Interviewer: The target is 6-phosphogluconolactonase from Cohaesibacter, with this sequence: MTETRVYPDRGSLAAGLAEQVAAELNKAIRKRGRATLAVPGGETPRAFLSELSLQNVEWDCVSVILTDEHFVPEASGHSNGRQVRTLLLQNLAAEAQFHPFYHEVSEPEDALPLIATDLHEILPIDVCILGMGTDTRVAALLPNSDQLEEALGLWAPTVMVVRDHEDGEPRFTLTAPVLERARKAHVLIVGEEKKVTLREAQKVGLVEDAPVRVILNRARATTIHYAD

The starting binder is a nanobody, numbered sequentially along its chain: QVQLVESGGGLVQPGGSLRLSCAASGIIYSIPIAGWYRQAPGKQRELVARSGKILPPTYADSVKGRFTISRDNDKSTVYLQMNSLKPEDTAVYYCNIGYRVYPGGPFRDSWGQGTQVTVSS

In silico complex, binder last:
């Protein structure tokens, strides 16, 4: 069950989504006493994260997680955690708790028990924000990857380390069961190329061929947000 | 580490009033949210009232207009004023406080031991 909202420009998308997410977070807090927000890295969500930081939310009750992360320290310019701290965890949202994926360990798999412990306390996700790649990836779930079948499985762990990216850099990713169970999900799409890609992914097909289908085909409502 | 002590329960006639108190002790940086729940025999625990820092309090439909949640942040205490009590309000009432021990620290919650409220004719 999917609906699409179209915005006149990217600034309107960022502001409109921020208002909607703030309302959803506050509703979750009124209903359940806390809320979990999952956000992606990358360029597309940056304006939204900044706008959300200014919204009037019970931020003390909010736990923030990533949908995926590079295995790099937060000092790195590639860190999604650095982006979240810089853009979201400022202004009113400075009060929120952030649960990073990166830990100072030899192998990224050594961090998984620590991450799983944190996530167990705060799942399911109340509000999930996802971008989509031009290859239809979400989080770090790559189409037709050898590790994708495990990540899509009903018994997938909460977070996996994936080593299937072309640059050879390991990634942490939320898995399909986690993303599918999110109470509210928003897919953020900008530009004509991604609009066309999304239209093709909305056709009937295998999740393995278009990982964005994890969120598009789920039983709960998903909202697509588009601006040119 | 945070301990909650409820008080103010007891036996009351229908139409009467009680004021429950929940005092939190221990090392507390902030209490972003607090609430009252109740559990009658053979029933599941249900939310009665919840109060945050900036949003209006939330109440169960069955208690709206009769119960009022309030807070005294200087005393780390949460109150539930219960007016126009009915036999259906008979339950063990539990305080729940969401808190942090230090800035940016993990969000945690704690429950009190419960206080009995009995409304009988």

Designer: Every structure and outcome here is a computed prediction, and none comes from an experiment.

Interviewer: The first step is G105L in the binder's CDR3, where Gly105 only grazes target Gln97. Would it disrupt binding?

Designer: No, predicted binding looks undisturbed. Leucine also just brushes Gln97, so its extra bulk seems to find little to bury. The starting design remains the running best.

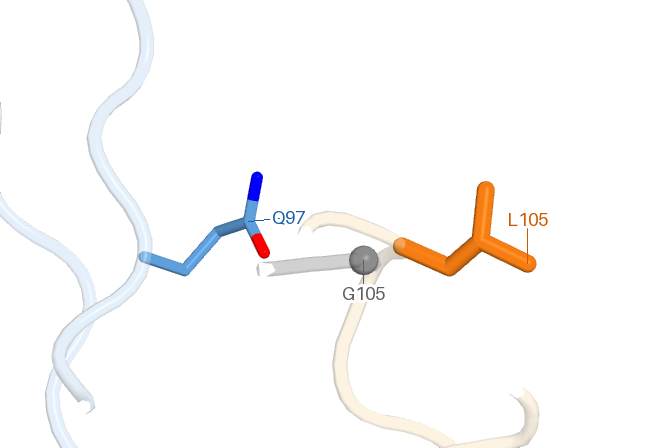
G105L beside target Gln97, with the old side chain gray, the new one orange and target residues blue. These views use one predicted model apiece and draw its polar contacts as dashes; some don't hold up in repeat predictions, and the text doesn't count them.

Interviewer: In CDR2, Leu55 rests against target Asn26, Arg30 and Glu58, and its backbone hydrogen-bonds to Glu58. Would L55Q strengthen the grip?

Designer: No, predicted binding stays roughly where it was, so leucine stays. Glutamine loses target Arg30, and binder Ile54 loses target Val57, but a new hydrogen bond to the backbone of target Asn56 may compensate.

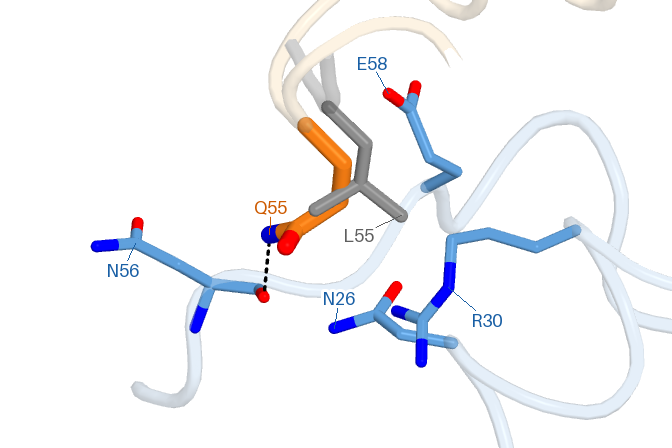
L55Q with target Asn26, Arg30, Asn56 and Glu58.

Interviewer: Phe107 in CDR3 lies against target Arg34 and Cys61, and its backbone hydrogen-bonds to Gln97. Describe how F107Y binds compared with the running best.

Designer: It is predicted to bind far more weakly and is dropped. No reliable bound structure emerges, so I can only suggest that the site lacks room for tyrosine's added hydroxyl.

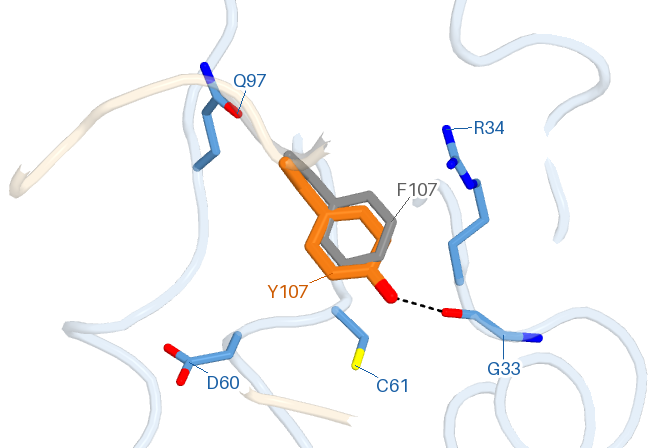
F107Y with target Gly33, Arg34, Asp60, Cys61 and Gln97.

Interviewer: Arg100, also in CDR3, hydrogen-bonds to the backbone of target Asp60. Tell me what R100M does to affinity.

Designer: It lowers predicted affinity sharply, so arginine stays. The variant's placement is too uncertain to read contacts from. Methionine's side chain has neither a hydrogen-bond donor nor a positive charge, which may matter beside an acidic residue.

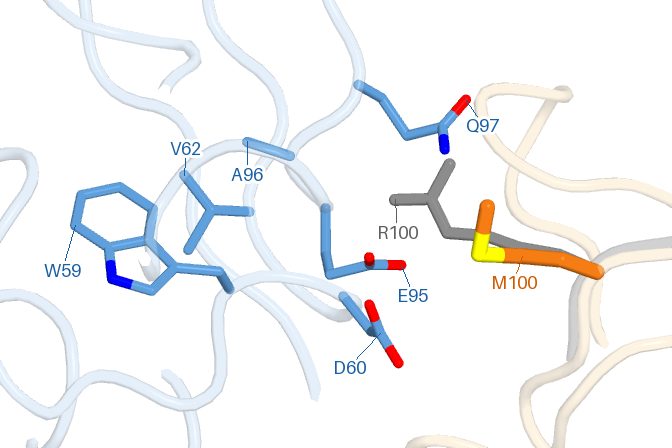
R100M with target residues including Asp60, Glu95 and Gln97.

Interviewer: Arg50 in CDR2 hydrogen-bonds to the backbones of target Arg30 and Lys31 and touches Arg32 and Gly33. True or false: R50F would boost affinity.

Designer: True, predicted affinity rises greatly, and this becomes the running best. The ring settles against target Ile29 and Arg30. Binder Tyr37 gains a hydrogen bond to that arginine's backbone, binder Thr58 touches the same residue, and binder Ile33 reaches target Glu58.

Binder Ile54 and Leu55 give up some packing, and Arg100 loses its backbone partner at target Asp60. The trade probably pays because a neutral packing surface replaces a positive charge beside a run of basic target residues.

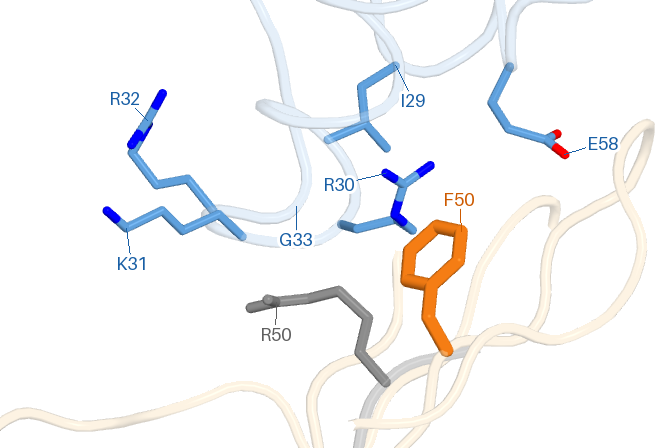
R50F with target Ile29 through Gly33, and Glu58.

Interviewer: Binder Ser30 in CDR1 has no lasting target contact. Relative to the running best, is S30R a tighter or a looser binder?

Designer: Neither; computed affinity is about the same, and serine stays. The arginine forms salt bridges with target Asp60 and Glu95, and binder Leu55 regains packing against target Glu58. The cost of immobilizing and partly dehydrating a flexible, charged side chain may cancel those gains.

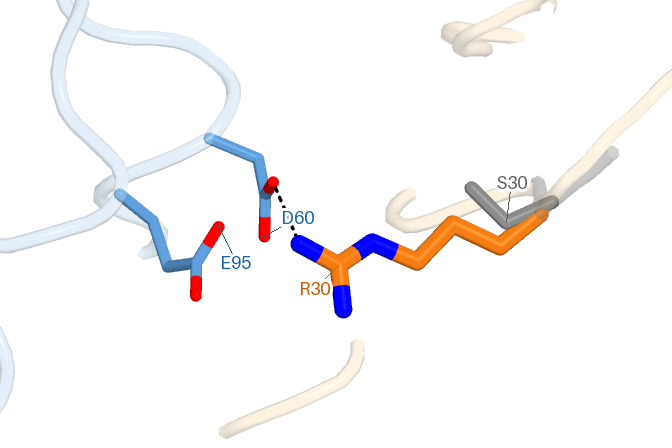
S30R with target Asp60 and Glu95.

Interviewer: Binder Leu55 now touches target Asn26 and keeps its backbone bond to Glu58. Would L55M disrupt binding?

Designer: Yes, predicted binding weakens, so the mutation is discarded. Methionine keeps the backbone bond but leaves target Asn26 for Asn56 and Glu58, while binder Ile54 loses its packing against Glu58. The unbranched chain may intrude on its neighbor's place.

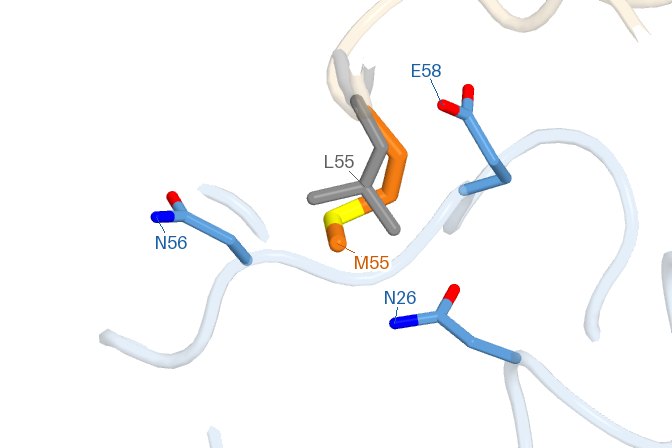
L55M with target Asn26, Asn56 and Glu58.

Interviewer: Binder Phe50 sits against target Ile29 and Arg30. Would F50W strengthen the grip?

Designer: No, it weakens the modelled grip, and phenylalanine stays. Tryptophan keeps target Arg30 but exchanges Ile29 for Glu58, which now packs with binder Leu55 instead of Ile54. The larger ring apparently fits differently and sacrifices a useful hydrophobic contact.

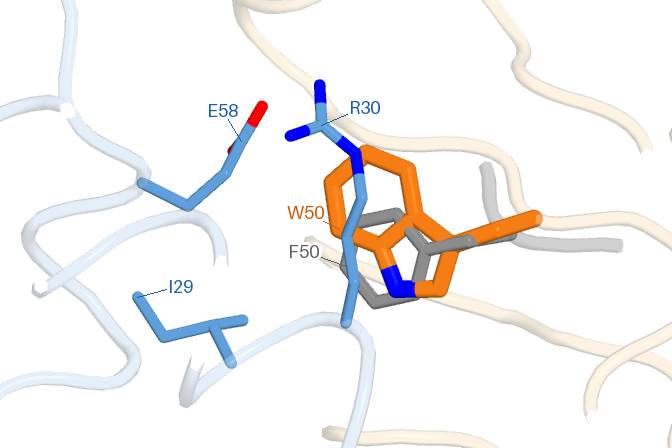
F50W with target Ile29, Arg30 and Glu58.

Interviewer: Asp109 in CDR3 forms a salt bridge with target Arg34. Describe how D109E binds compared with the running best.

Designer: It is expected to bind much more weakly and is set aside. Glutamate finds no stable partner, and binder Phe107 loses its backbone bond to target Gln97. The charge is unchanged, so the extra methylene probably misplaces the carboxylate.

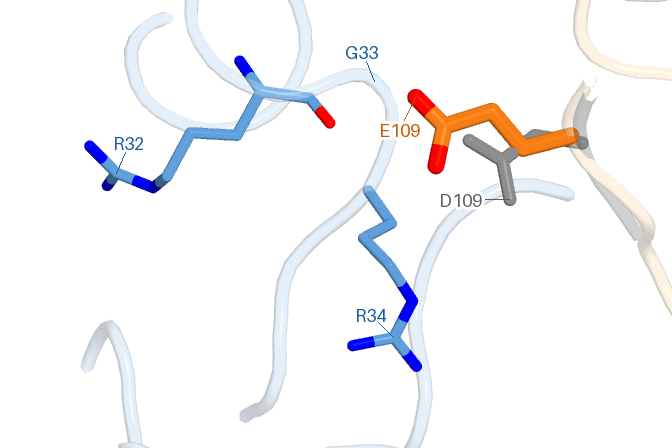
D109E with target Arg32, Gly33 and Arg34.

Interviewer: Binder Ile33 in CDR1 contacts target Gly33, Glu58 and Cys61. Tell me what I33Q does to affinity.

Designer: It raises predicted affinity greatly and joins R50F in the running best. Glutamine lets go of target Glu58, still touches Gly33 and Cys61, and adds a hydrogen bond to the Gly33 backbone. Glycine leaves its backbone accessible, so an amide likely satisfies a polar group that isoleucine could only cover.

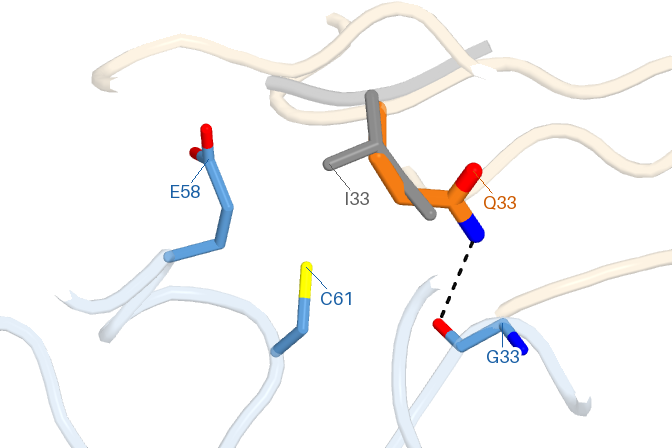
I33Q with target Gly33, Glu58 and Cys61.

Interviewer: With Gln33 in the binder, Asp109 still pairs with target Arg34. True or false: D109E would boost affinity in this setting.

Designer: False; predicted affinity again falls steeply, and aspartate stays. Glutamate loses the salt bridge and only skims target Arg32. Binder Ile54 loses target Asn56, and binder Arg100 moves its hydrogen bond from the backbone of target Glu95 to that of Asp60. Both settings suggest that the bridge needs the shorter acid.

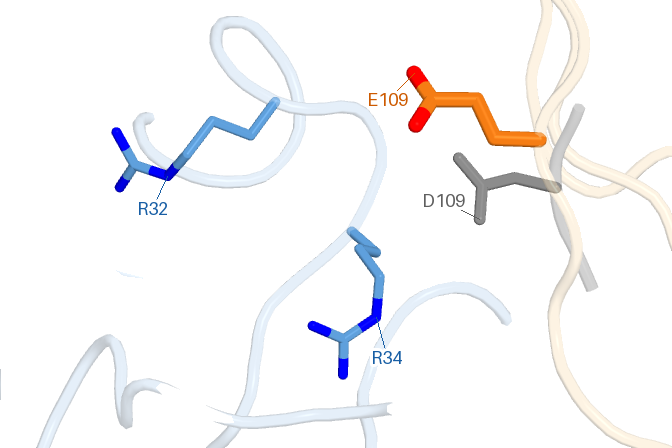
D109E with target Arg32 and Arg34.

Interviewer: Gly104 in CDR3 makes no consistent target contact. Relative to the running best, is G104N tighter or looser?

Designer: Neither; modelled affinity roughly matches, and glycine is retained. Asparagine finds no partner either, presumably because this part of the loop lies away from the target.

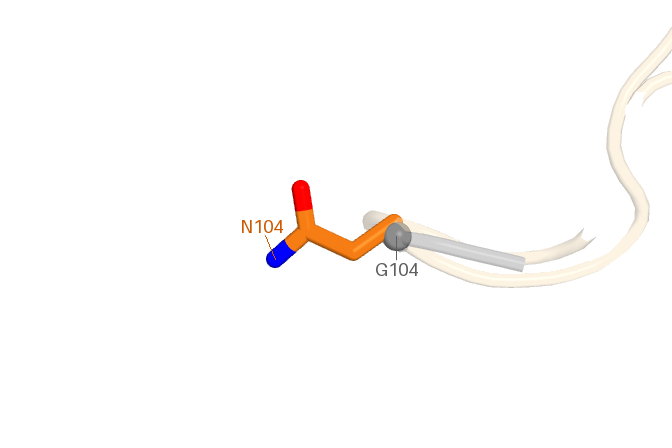
G104N, with no target residue close enough to draw.

Interviewer: Pro106 in CDR3 lightly touches target Gln97. Would P106K disrupt binding?

Designer: Yes, binding is predicted to suffer, so proline stays. Lysine forms a salt bridge with target Glu121, and binder Arg100 gains one with target Glu95, so the contacts don't explain the decline. Perhaps proline's rigidity helps position neighboring Phe107.

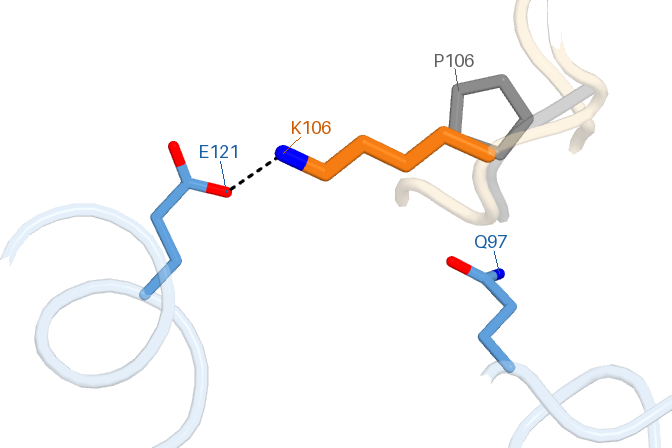
P106K with target Gln97 and Glu121.

Interviewer: Binder Phe107 now nestles against target Arg34, Asp60 and Cys61, with its backbone bonded to Gln97. Would F107W strengthen the grip?

Designer: No, the predicted grip is far weaker, and the mutation is dropped. As with tyrosine, there is no dependable bound arrangement. Both replacements add bulk and a polar group, which suggests a snug site suited to a plain phenyl ring.

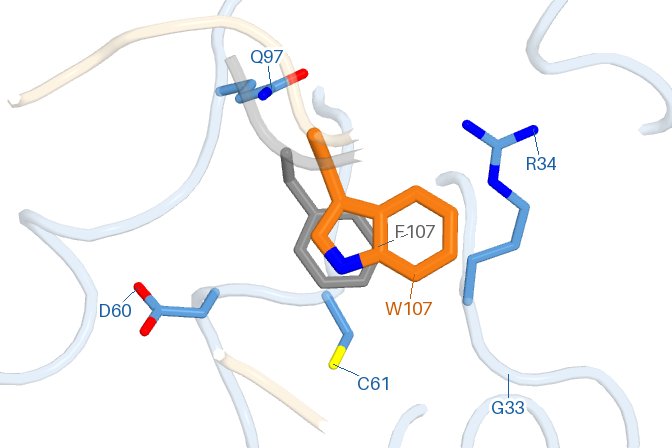
F107W with target Gly33, Arg34, Asp60, Cys61 and Gln97.

Interviewer: Asn96, at the base of CDR3, has only a glancing contact with target Gly33. Describe how N96H binds compared with the running best.

Designer: It binds more weakly in the prediction, so asparagine stays. Histidine presses against target Gly33 and binder Phe50 reaches target Glu58, but binder Gln33 loses its packing against that glycine. The ring may crowd a better-placed neighbor.

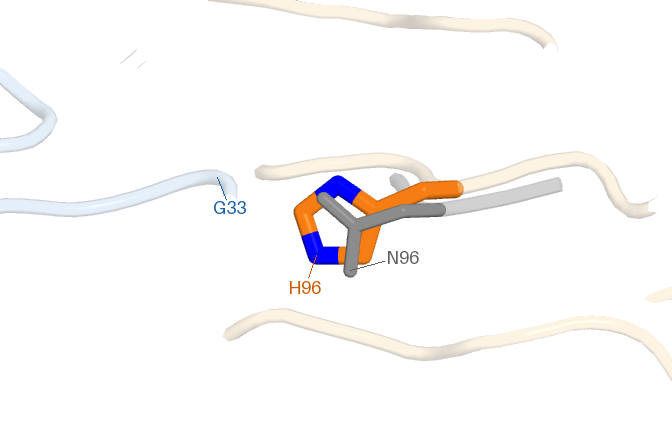
N96H with target Gly33.

Interviewer: Which design is best overall?

Designer: The one carrying R50F and I33Q. It is predicted to bind far better than the start, with a confidently modelled interface. Its sequence is: QVQLVESGGGLVQPGGSLRLSCAASGIIYSIPQAGWYRQAPGKQRELVAFSGKILPPTYADSVKGRFTISRDNDKSTVYLQMNSLKPEDTAVYYCNIGYRVYPGGPFRDSWGQGTQVTVSS

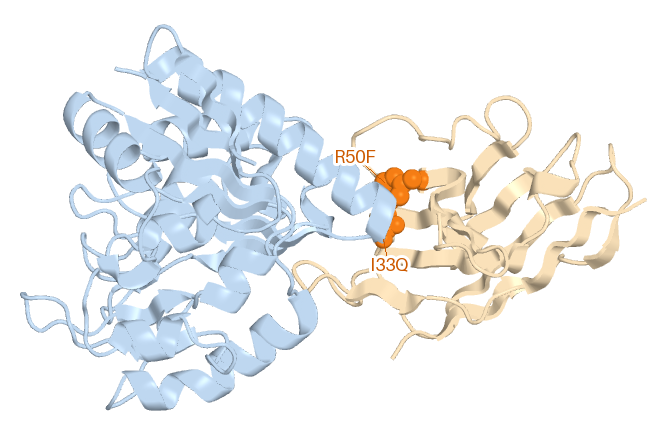
The whole final complex, with the target pale blue, the binder pale orange and the side chains changed by R50F and I33Q as orange spheres.

Interviewer: What does this target want from a binder?

Designer: The predictions favor phenylalanine at binder position 50, against target Ile29 and Arg30, with binder Tyr37, Leu47 and Thr58 also gathered around that arginine. At binder position 33 they favor glutamine, which both packs and hydrogen-bonds to the target backbone.

In CDR3 they favor Phe107 against target Arg34, Asp60 and Cys61, the short acid Asp109 paired with Arg34, and positively charged Arg100 paired with Asp60. Binder Pro32 and Lys53 also engage target Asp60, while the backbone of binder residues 53 to 55 holds target Glu58. Leucine suits position 55, and glutamine is tolerated there in the starting design.

They disfavor arginine or tryptophan at binder position 50, methionine at 55 or 100, histidine at 96, lysine at 106, larger rings at 107 and a longer acid at 109. The mutations tried at 30, 104 and 105 change little. Fitting the target's surface from Ile29 to Arg34 appears to matter more than adding salt bridges around the edge.